Engineer: The target is a YbhB/YbcL family Raf kinase inhibitor-like protein, and its binding site holds a single tryptophan, a broad aromatic surface among many charged residues. The binder is a nanobody. Both chains are numbered sequentially from their first residue.

Target sequence: MNIESSDLGETVPEKFTCDGEDISPSLNWSEAPEQTKSFAILVHDPDAPAGDWIHWMIYNIPKEKTSISQGEVPGEQVNNDFGKKEYRGPCPPSGTHRYFFIVYALDTETLEISDKEDFSKKMQEHSLAKAELISEYGR

Starting nanobody: QVQLVESGGGLVQSGDSLRLSCTASGRISRFYSIGWYRQAPGKRRELVADIGKGGRTSYADSVKGRFTISRDNTKDTVYLQMNSLKPEDTAVYYCNAFVPADYKLYWGKGTQVTVSS

Predicted structure:
Amino acid sequence: MNIESSDLGETVPEKFTCDGEDISPSLNWSEAPEQTKSFAILVHDPDAPAGDWIHWMIYNIPKEKTSISQGEVPGEQVNNDFGKKEYRGPCPPSGTHRYFFIVYALDTETLEISDKEDFSKKMQEHSLAKAELISEYGR
Amino acid sequence: QVQLVESGGGLVQSGDSLRLSCTASGRISRFYSIGWYRQAPGKRRELVADIGKGGRTSYADSVKGRFTISRDNTKDTVYLQMNSLKPEDTAVYYCNAFVPADYKLYWGKGTQVTVSS
């Protein structure tokens, strides 16, 4: 399983960060297992001072969907560590942080997810495959 | 550390308007976001409105078209204009901000809004 983005390179462009429009970047994925019933996306910063910081969680993405456009919301969202059910972009207090963009291929069509702990548990229980893309942002 | 102080709450009638203010002890132009949550008795705290550094606003569906968030960076103050108030809007309203320099969420002590029928 592979993930790529026409928007993300070695660094996250300002457009997709707190210093710009703060919208989600485009993502494309391919080679998901045949048994895949849905997808989920996680964006997180393991380099945050408070520990791992969740920027975006979205699930119940239809199995027919293999890409998302900038700012698209193709599924259901969970409260991130900013307390918002939405994408919030890189905003490191200092230095350069790594931002992980992860797509999960899931063995079930729908889930009900209440919070970030439940999201993590459900990904562990239902994941057939995952792919990750790492992009850095510094201020 | 940042302090957030709400004001403007009170008792009003259904259909009335009210304007809340949240004044920060720091420069709100440097905050990632600042906005309002509310909590009614026996209910979970819910987002009402938020305004980001670049000016992007977000609203709960239940208040869209009735409430407007705005900010004045020169006064380090965020406003919530609440029009066409309903009894369902009765809650304690909390100012909330994310401050990137501290990598932390801050909360005010809240201001009571009561809407009688």

What meets that tryptophan?

Analyst: The target's W53 is modelled against F98 and Y103, both in the nanobody's CDR3. CDR1 and CDR2 cover the charged part of the site, where the target's K84 and R88 lie near its D19, D22 and E86. Nothing here has been measured at the bench: structures and effects on binding alike are computed. The starting design is the first baseline.

Engineer: Start in CDR2 with D50A. D50 lies against the target's K84 and forms salt bridges with K84 and R88. What happens without the acid?

Analyst: The mutant ranks worse, so the baseline stays. The prediction gives no dependable placement for A50. Alanine has no charge to offer two basic residues, which probably explains the fall.

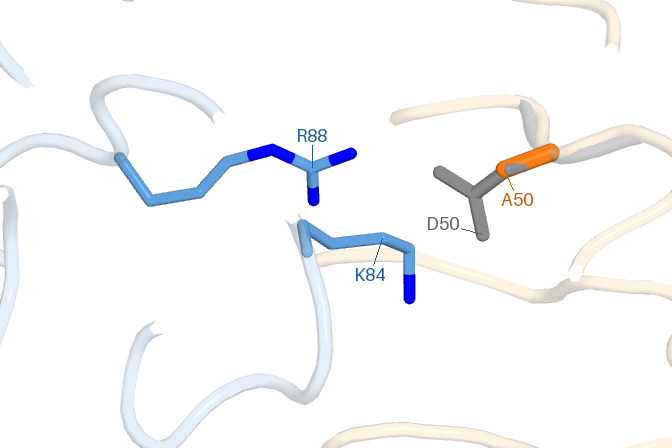
D50A, laid onto the earlier design's pose, with the old side chain gray, the new one orange and the target's K84 and R88 blue. Throughout, dashed lines are the polar contacts of just the one model drawn; the discussion ignores those that don't recur across predictions.

Engineer: Next, a triple mutant: Y32L, S58K and Y103V. In CDR1, Y32 contacts the target's C18, D22, F82, R88 and C91, with hydrogen bonds to D22 and the backbone of G89. In CDR2, S58 only grazes E86 and R88. Y103 covers A48, P49, W53 and P93 and hydrogen-bonds to D45.

Analyst: Predicted affinity falls, and the baseline is unchanged. The model finds no trustworthy pose, so no new contacts can be read. Two aromatic rings are lost together, a plausible cause, but the three mutations can't be separated.

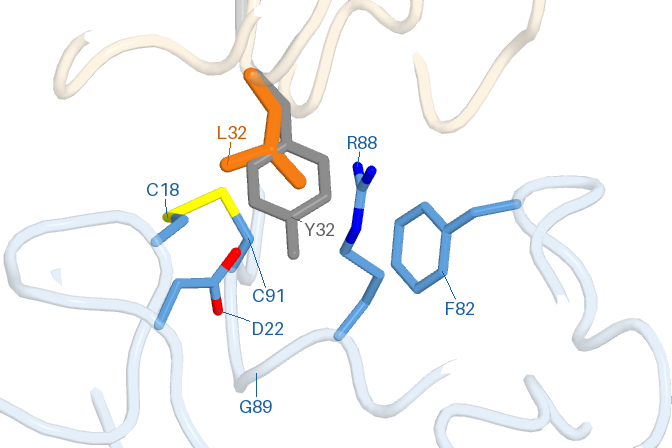
Y32L, laid onto the earlier design's pose, near the target's C18, D22, F82, R88, G89 and C91.

Engineer: Another triple: S58R, P100I and Y103P. S58 and Y103 have the contacts just described, and P100, in CDR3, rests on the target's C91.

Analyst: This one is also expected to reduce affinity, and it isn't carried forward. Again the interface is not placed with confidence. Proline can't replace the aromatic surface of Y103, which may contribute, though the shares of S58R and P100I are unknown.

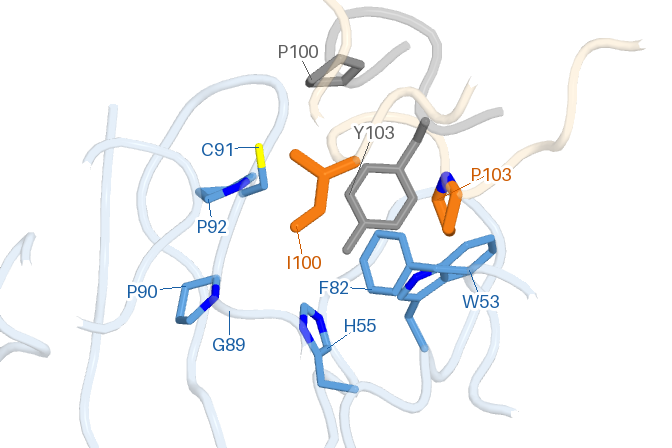
Y103P and P100I, laid onto the earlier design's pose, near the target's W53, H55, F82, G89, P90, C91 and P92.

Engineer: What if Y103 becomes a larger aromatic? The mutant is D50S, P100L and Y103W, so it also changes the acid facing K84 and R88 and the proline on C91.

Analyst: It ranks worse than the baseline, which stands, and its pose is unreliable. Serine removes the negative charge at position 50, as alanine does, so that is one likely contributor. Whether tryptophan suits position 103 stays open.

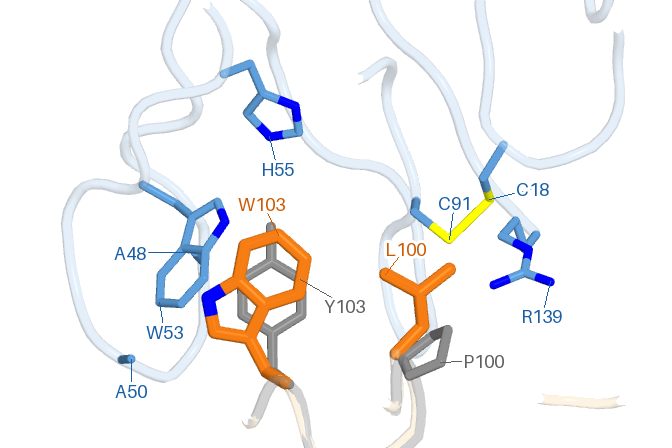
Y103W and P100L, laid onto the earlier design's pose, near the target's C18, A48, A50, W53, H55, C91 and R139.

Engineer: Now a single mutation in CDR2, G52R. G52 has no steady contact with the target. What does a long, positive side chain do there?

Analyst: Predicted affinity rises by a large margin, and G52R becomes the new baseline. R52 forms salt bridges with the target's D22 and E86, hydrogen-bonds to the backbone of D22 and lies along R88. The likely gain is a positive charge between two acids, apparently outweighing the nearby like charge of R88. R56 gives up its salt bridge with E86 in the process.

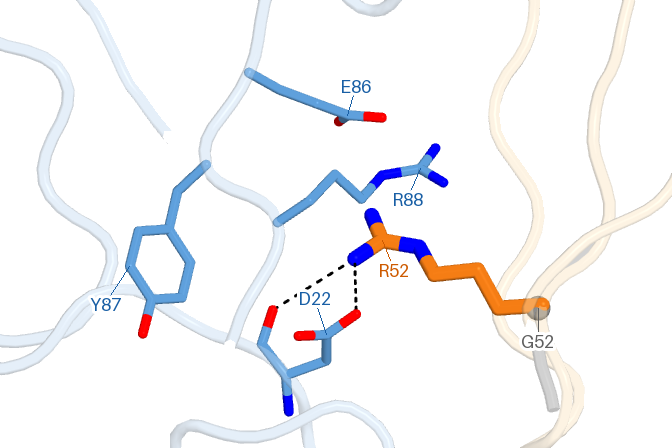
G52R beside the target's D22, E86, Y87 and R88.

Engineer: On that baseline, try G54S, also in CDR2. G54 touches nothing steadily.

Analyst: Predicted affinity is about the same, so the mutation isn't kept. S54 only grazes the target's G20. A small hydroxyl with so little contact probably has little to add.

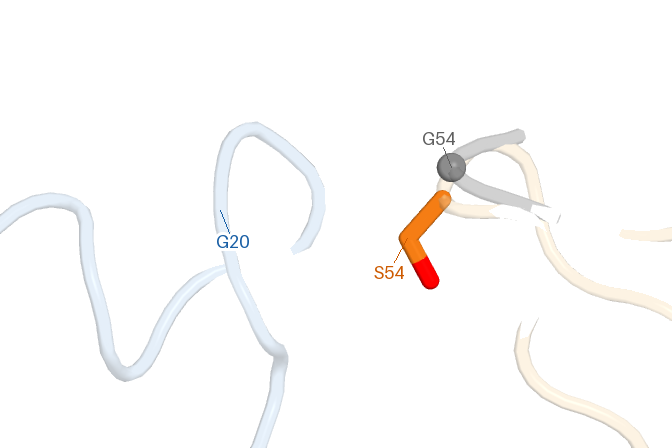
G54S beside the target's G20.

Engineer: Then L105F in CDR3. L105 sits on the target's F82. Does an aromatic ring do better or worse than leucine?

Analyst: The phenylalanine is expected to enhance affinity, and it joins the baseline. F105 reaches both F82 and W53, so a wider, flat side chain against two aromatic residues is the probable reason. Contacts in CDR1 and CDR2 shift too: R52 gains a hydrogen bond to the backbone of Y87, while R56 loses its bond to the backbone of D22.

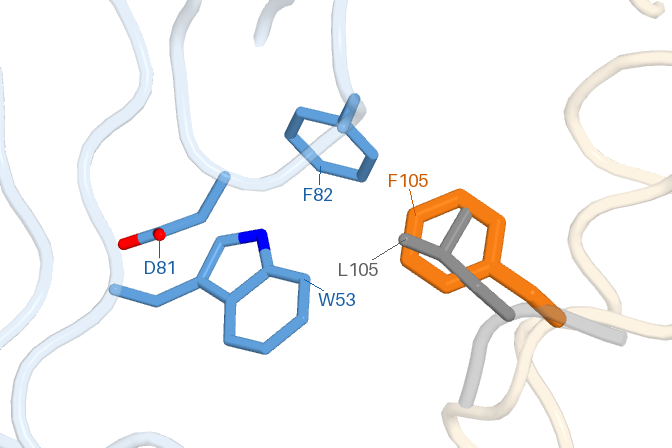
L105F beside the target's W53, D81 and F82.

Engineer: With F105 in place, does G54S behave differently? G54 now lightly touches the target's C18 and G20.

Analyst: Once more there is no real change in the ranking, and the baseline keeps G54. S54 does settle against E21, but Y32 loses its hydrogen bond to the backbone of G89 and D50 its salt bridge with K84. Those losses may offset the new contact.

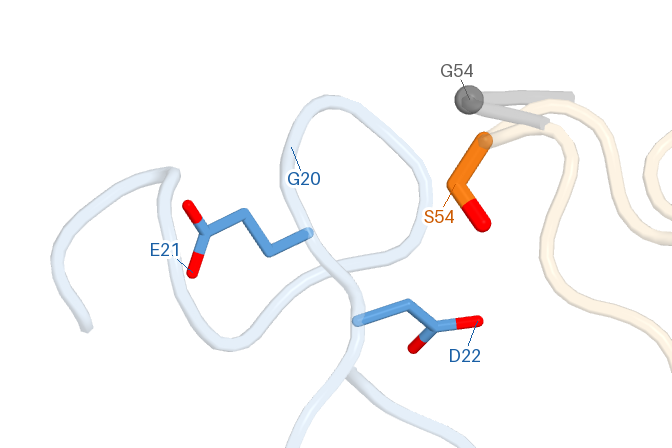
G54S beside the target's G20, E21 and D22.

Engineer: Back to position 50, with D50G. D50 still pairs with the target's K84 and R88, but it also sits near the like charge of E86. Could losing the acid now help?

Analyst: No, predicted affinity falls sharply, and D50 stays in the baseline. G50 can't be placed reliably. Glycine has no side chain to answer the two basic residues, and that loss seems to matter more than any relief from E86.

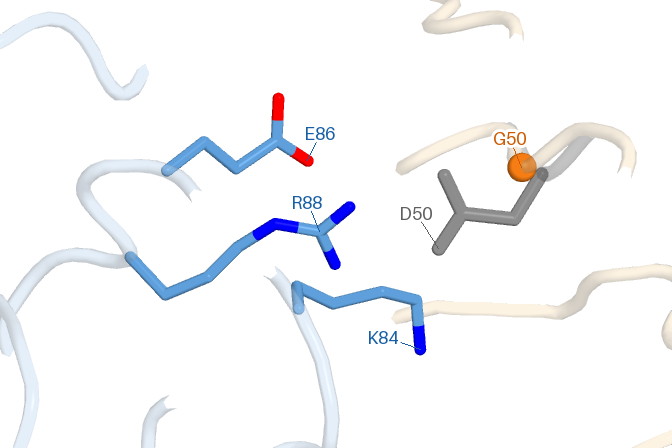
D50G, laid onto the earlier design's pose, near the target's K84, E86 and R88.

Engineer: The next mutant combines R56K, Y103F and F105L. R56 lies on the target's I23, Y103 on A48, P49, W53 and P93, and F105 on W53 and F82.

Analyst: It ranks worse, so all three are dropped. K56 makes only light contact with E21, D22 and I23. F103 keeps its predecessor's contacts and adds A50, while L105 merely grazes D81 and F82. The smaller contact at 105 fits the fall, but the mutations come together and none can be blamed alone.

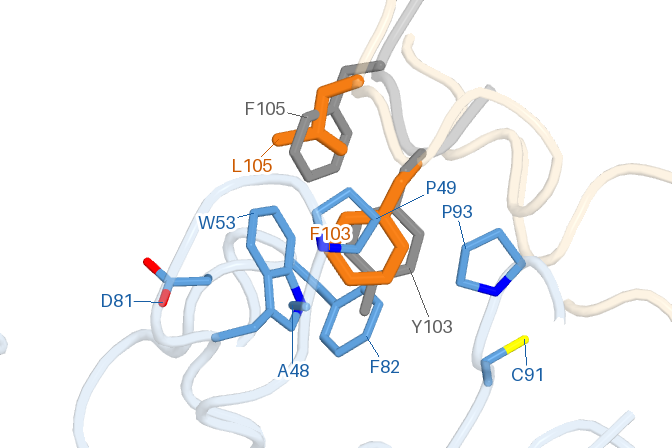
Y103F and F105L near the target's A48, P49, W53, D81, F82, C91 and P93.

Engineer: Three CDR2 mutations now: K53R, G54S and S58I. K53 has a salt bridge with the target's D19 and lies near the like charge of R139, G54 lightly touches C18 and G20, and S58 hydrogen-bonds to E86.

Analyst: Predicted affinity rises, and the triple mutant becomes the baseline. R53 keeps the salt bridge with D19, S54 rests on E21, and I58 trades the hydrogen bond for contact with K84 and E86. The larger nonpolar surface at 58 may help, but the gain belongs to the set. G54S alone has twice made no difference.

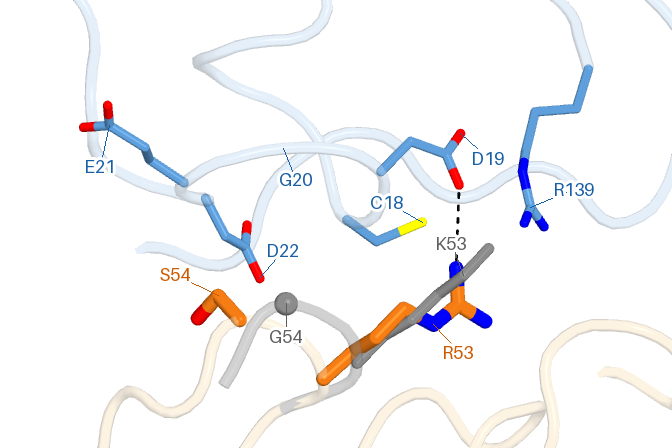
K53R and G54S near the target's C18, D19, G20, E21, D22 and R139.

Engineer: Y32 comes up alone this time, as Y32I. The tyrosine still touches the target's C18, D22, F82, R88 and C91 and hydrogen-bonds to D22.

Analyst: The mutant ranks far worse, and Y32 remains. I32 has no dependable pose. Isoleucine is greasy but lacks both the ring and the hydroxyl, so it probably can't serve a site that mixes nonpolar and charged residues.

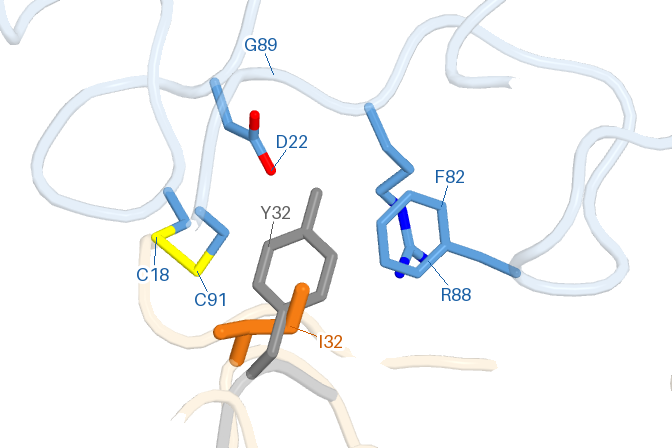
Y32I near the target's C18, D22, F82, R88, G89 and C91.

Engineer: What about Y32V with F98S and A101R? F98 lies on the target's W53 and F82, and A101 just brushes P93.

Analyst: A large drop in affinity is predicted, and the baseline holds. No confident contacts emerge. Two aromatic side chains disappear at once, a likely cause, though the effect of A101R stays hidden.

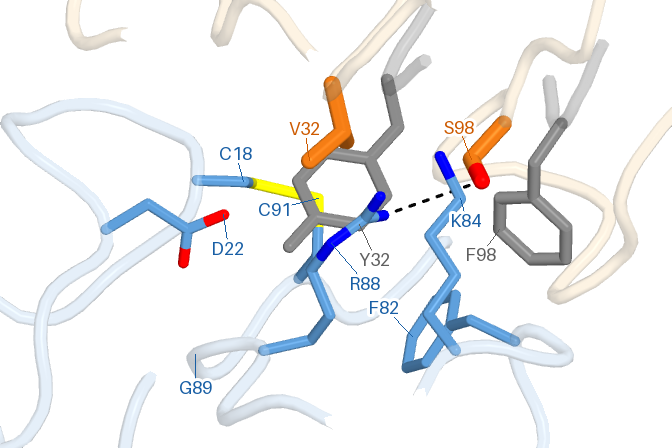
Y32V and F98S near the target's C18, D22, F82, K84, R88, G89 and C91.

Engineer: A gentler change at 32, then: Y32F, with A101L and Y103F. Both tyrosines keep a ring, and A101 still only brushes P93.

Analyst: Even so, this mutant is expected to reduce affinity greatly, and it is set aside without a reliable pose. F32 can't make the tyrosine's hydrogen bond to D22, which may count. A101L and Y103F could share the blame.

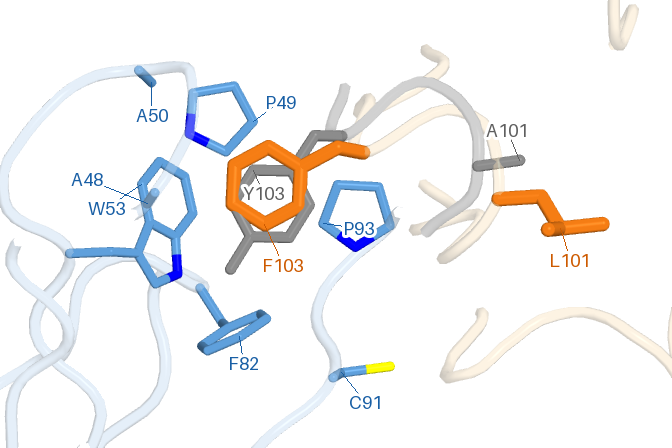
Y103F and A101L near the target's A48, P49, A50, W53, F82, C91 and P93.

Engineer: Last, R56P. R56 lies against the target's I23.

Analyst: Predicted affinity falls far below the baseline, which stays as it is. P56 only skims E21 and D22, and R52 loses its hydrogen bonds to the backbones of D22 and Y87. Proline is shorter and uncharged, so it probably covers less of the target here.

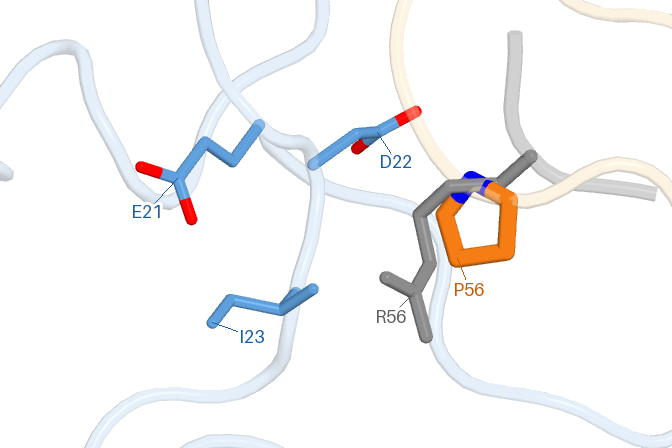
R56P near the target's E21, D22 and I23.

Engineer: Which design finishes best, and what does this target want?

Analyst: The best is the K53R, G54S and S58I mutant, which also carries G52R and L105F. It ranks far better than the starting design, with a confidently predicted interface.

Final nanobody: QVQLVESGGGLVQSGDSLRLSCTASGRISRFYSIGWYRQAPGKRRELVADIRRSGRTIYADSVKGRFTISRDNTKDTVYLQMNSLKPEDTAVYYCNAFVPADYKFYWGKGTQVTVSS

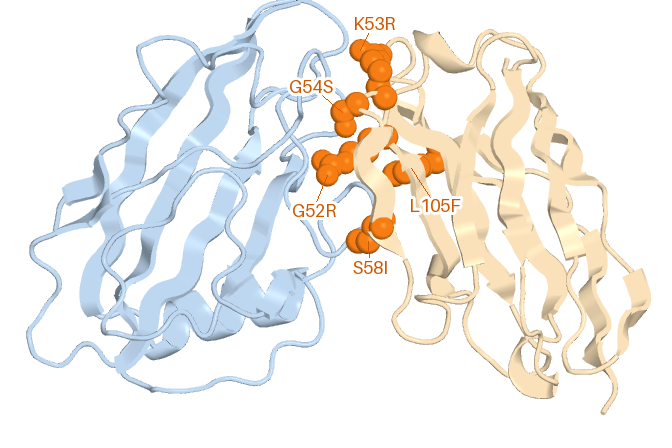
The whole final complex, with the target pale blue, the binder pale orange and the side chains that differ from the start as orange spheres.

Analyst: The predictions favor matching charges in CDR2. Position 50 needs an acid for the target's K84 and R88; alanine and glycine each fail there alone. Position 52 favors arginine, facing D22 and E86. At 53, lysine and arginine both pair with D19, but the benefit of arginine isn't isolated. Position 56 favors arginine over proline, with lysine unresolved. At 58, isoleucine appears only in a winning set, and lysine and arginine only in losing ones.

In CDR1, position 32 favors tyrosine: isoleucine fails alone, and leucine, valine and phenylalanine fail in company. In CDR3, the target's W53 and F82 favor aromatic partners. Phenylalanine beats leucine at 105, while keeping F98 and Y103 is the cautious choice, since their replacements are tested only in combinations. The same caution covers P100. What to avoid, above all, is removing the acid at 50 or the tyrosine at 32.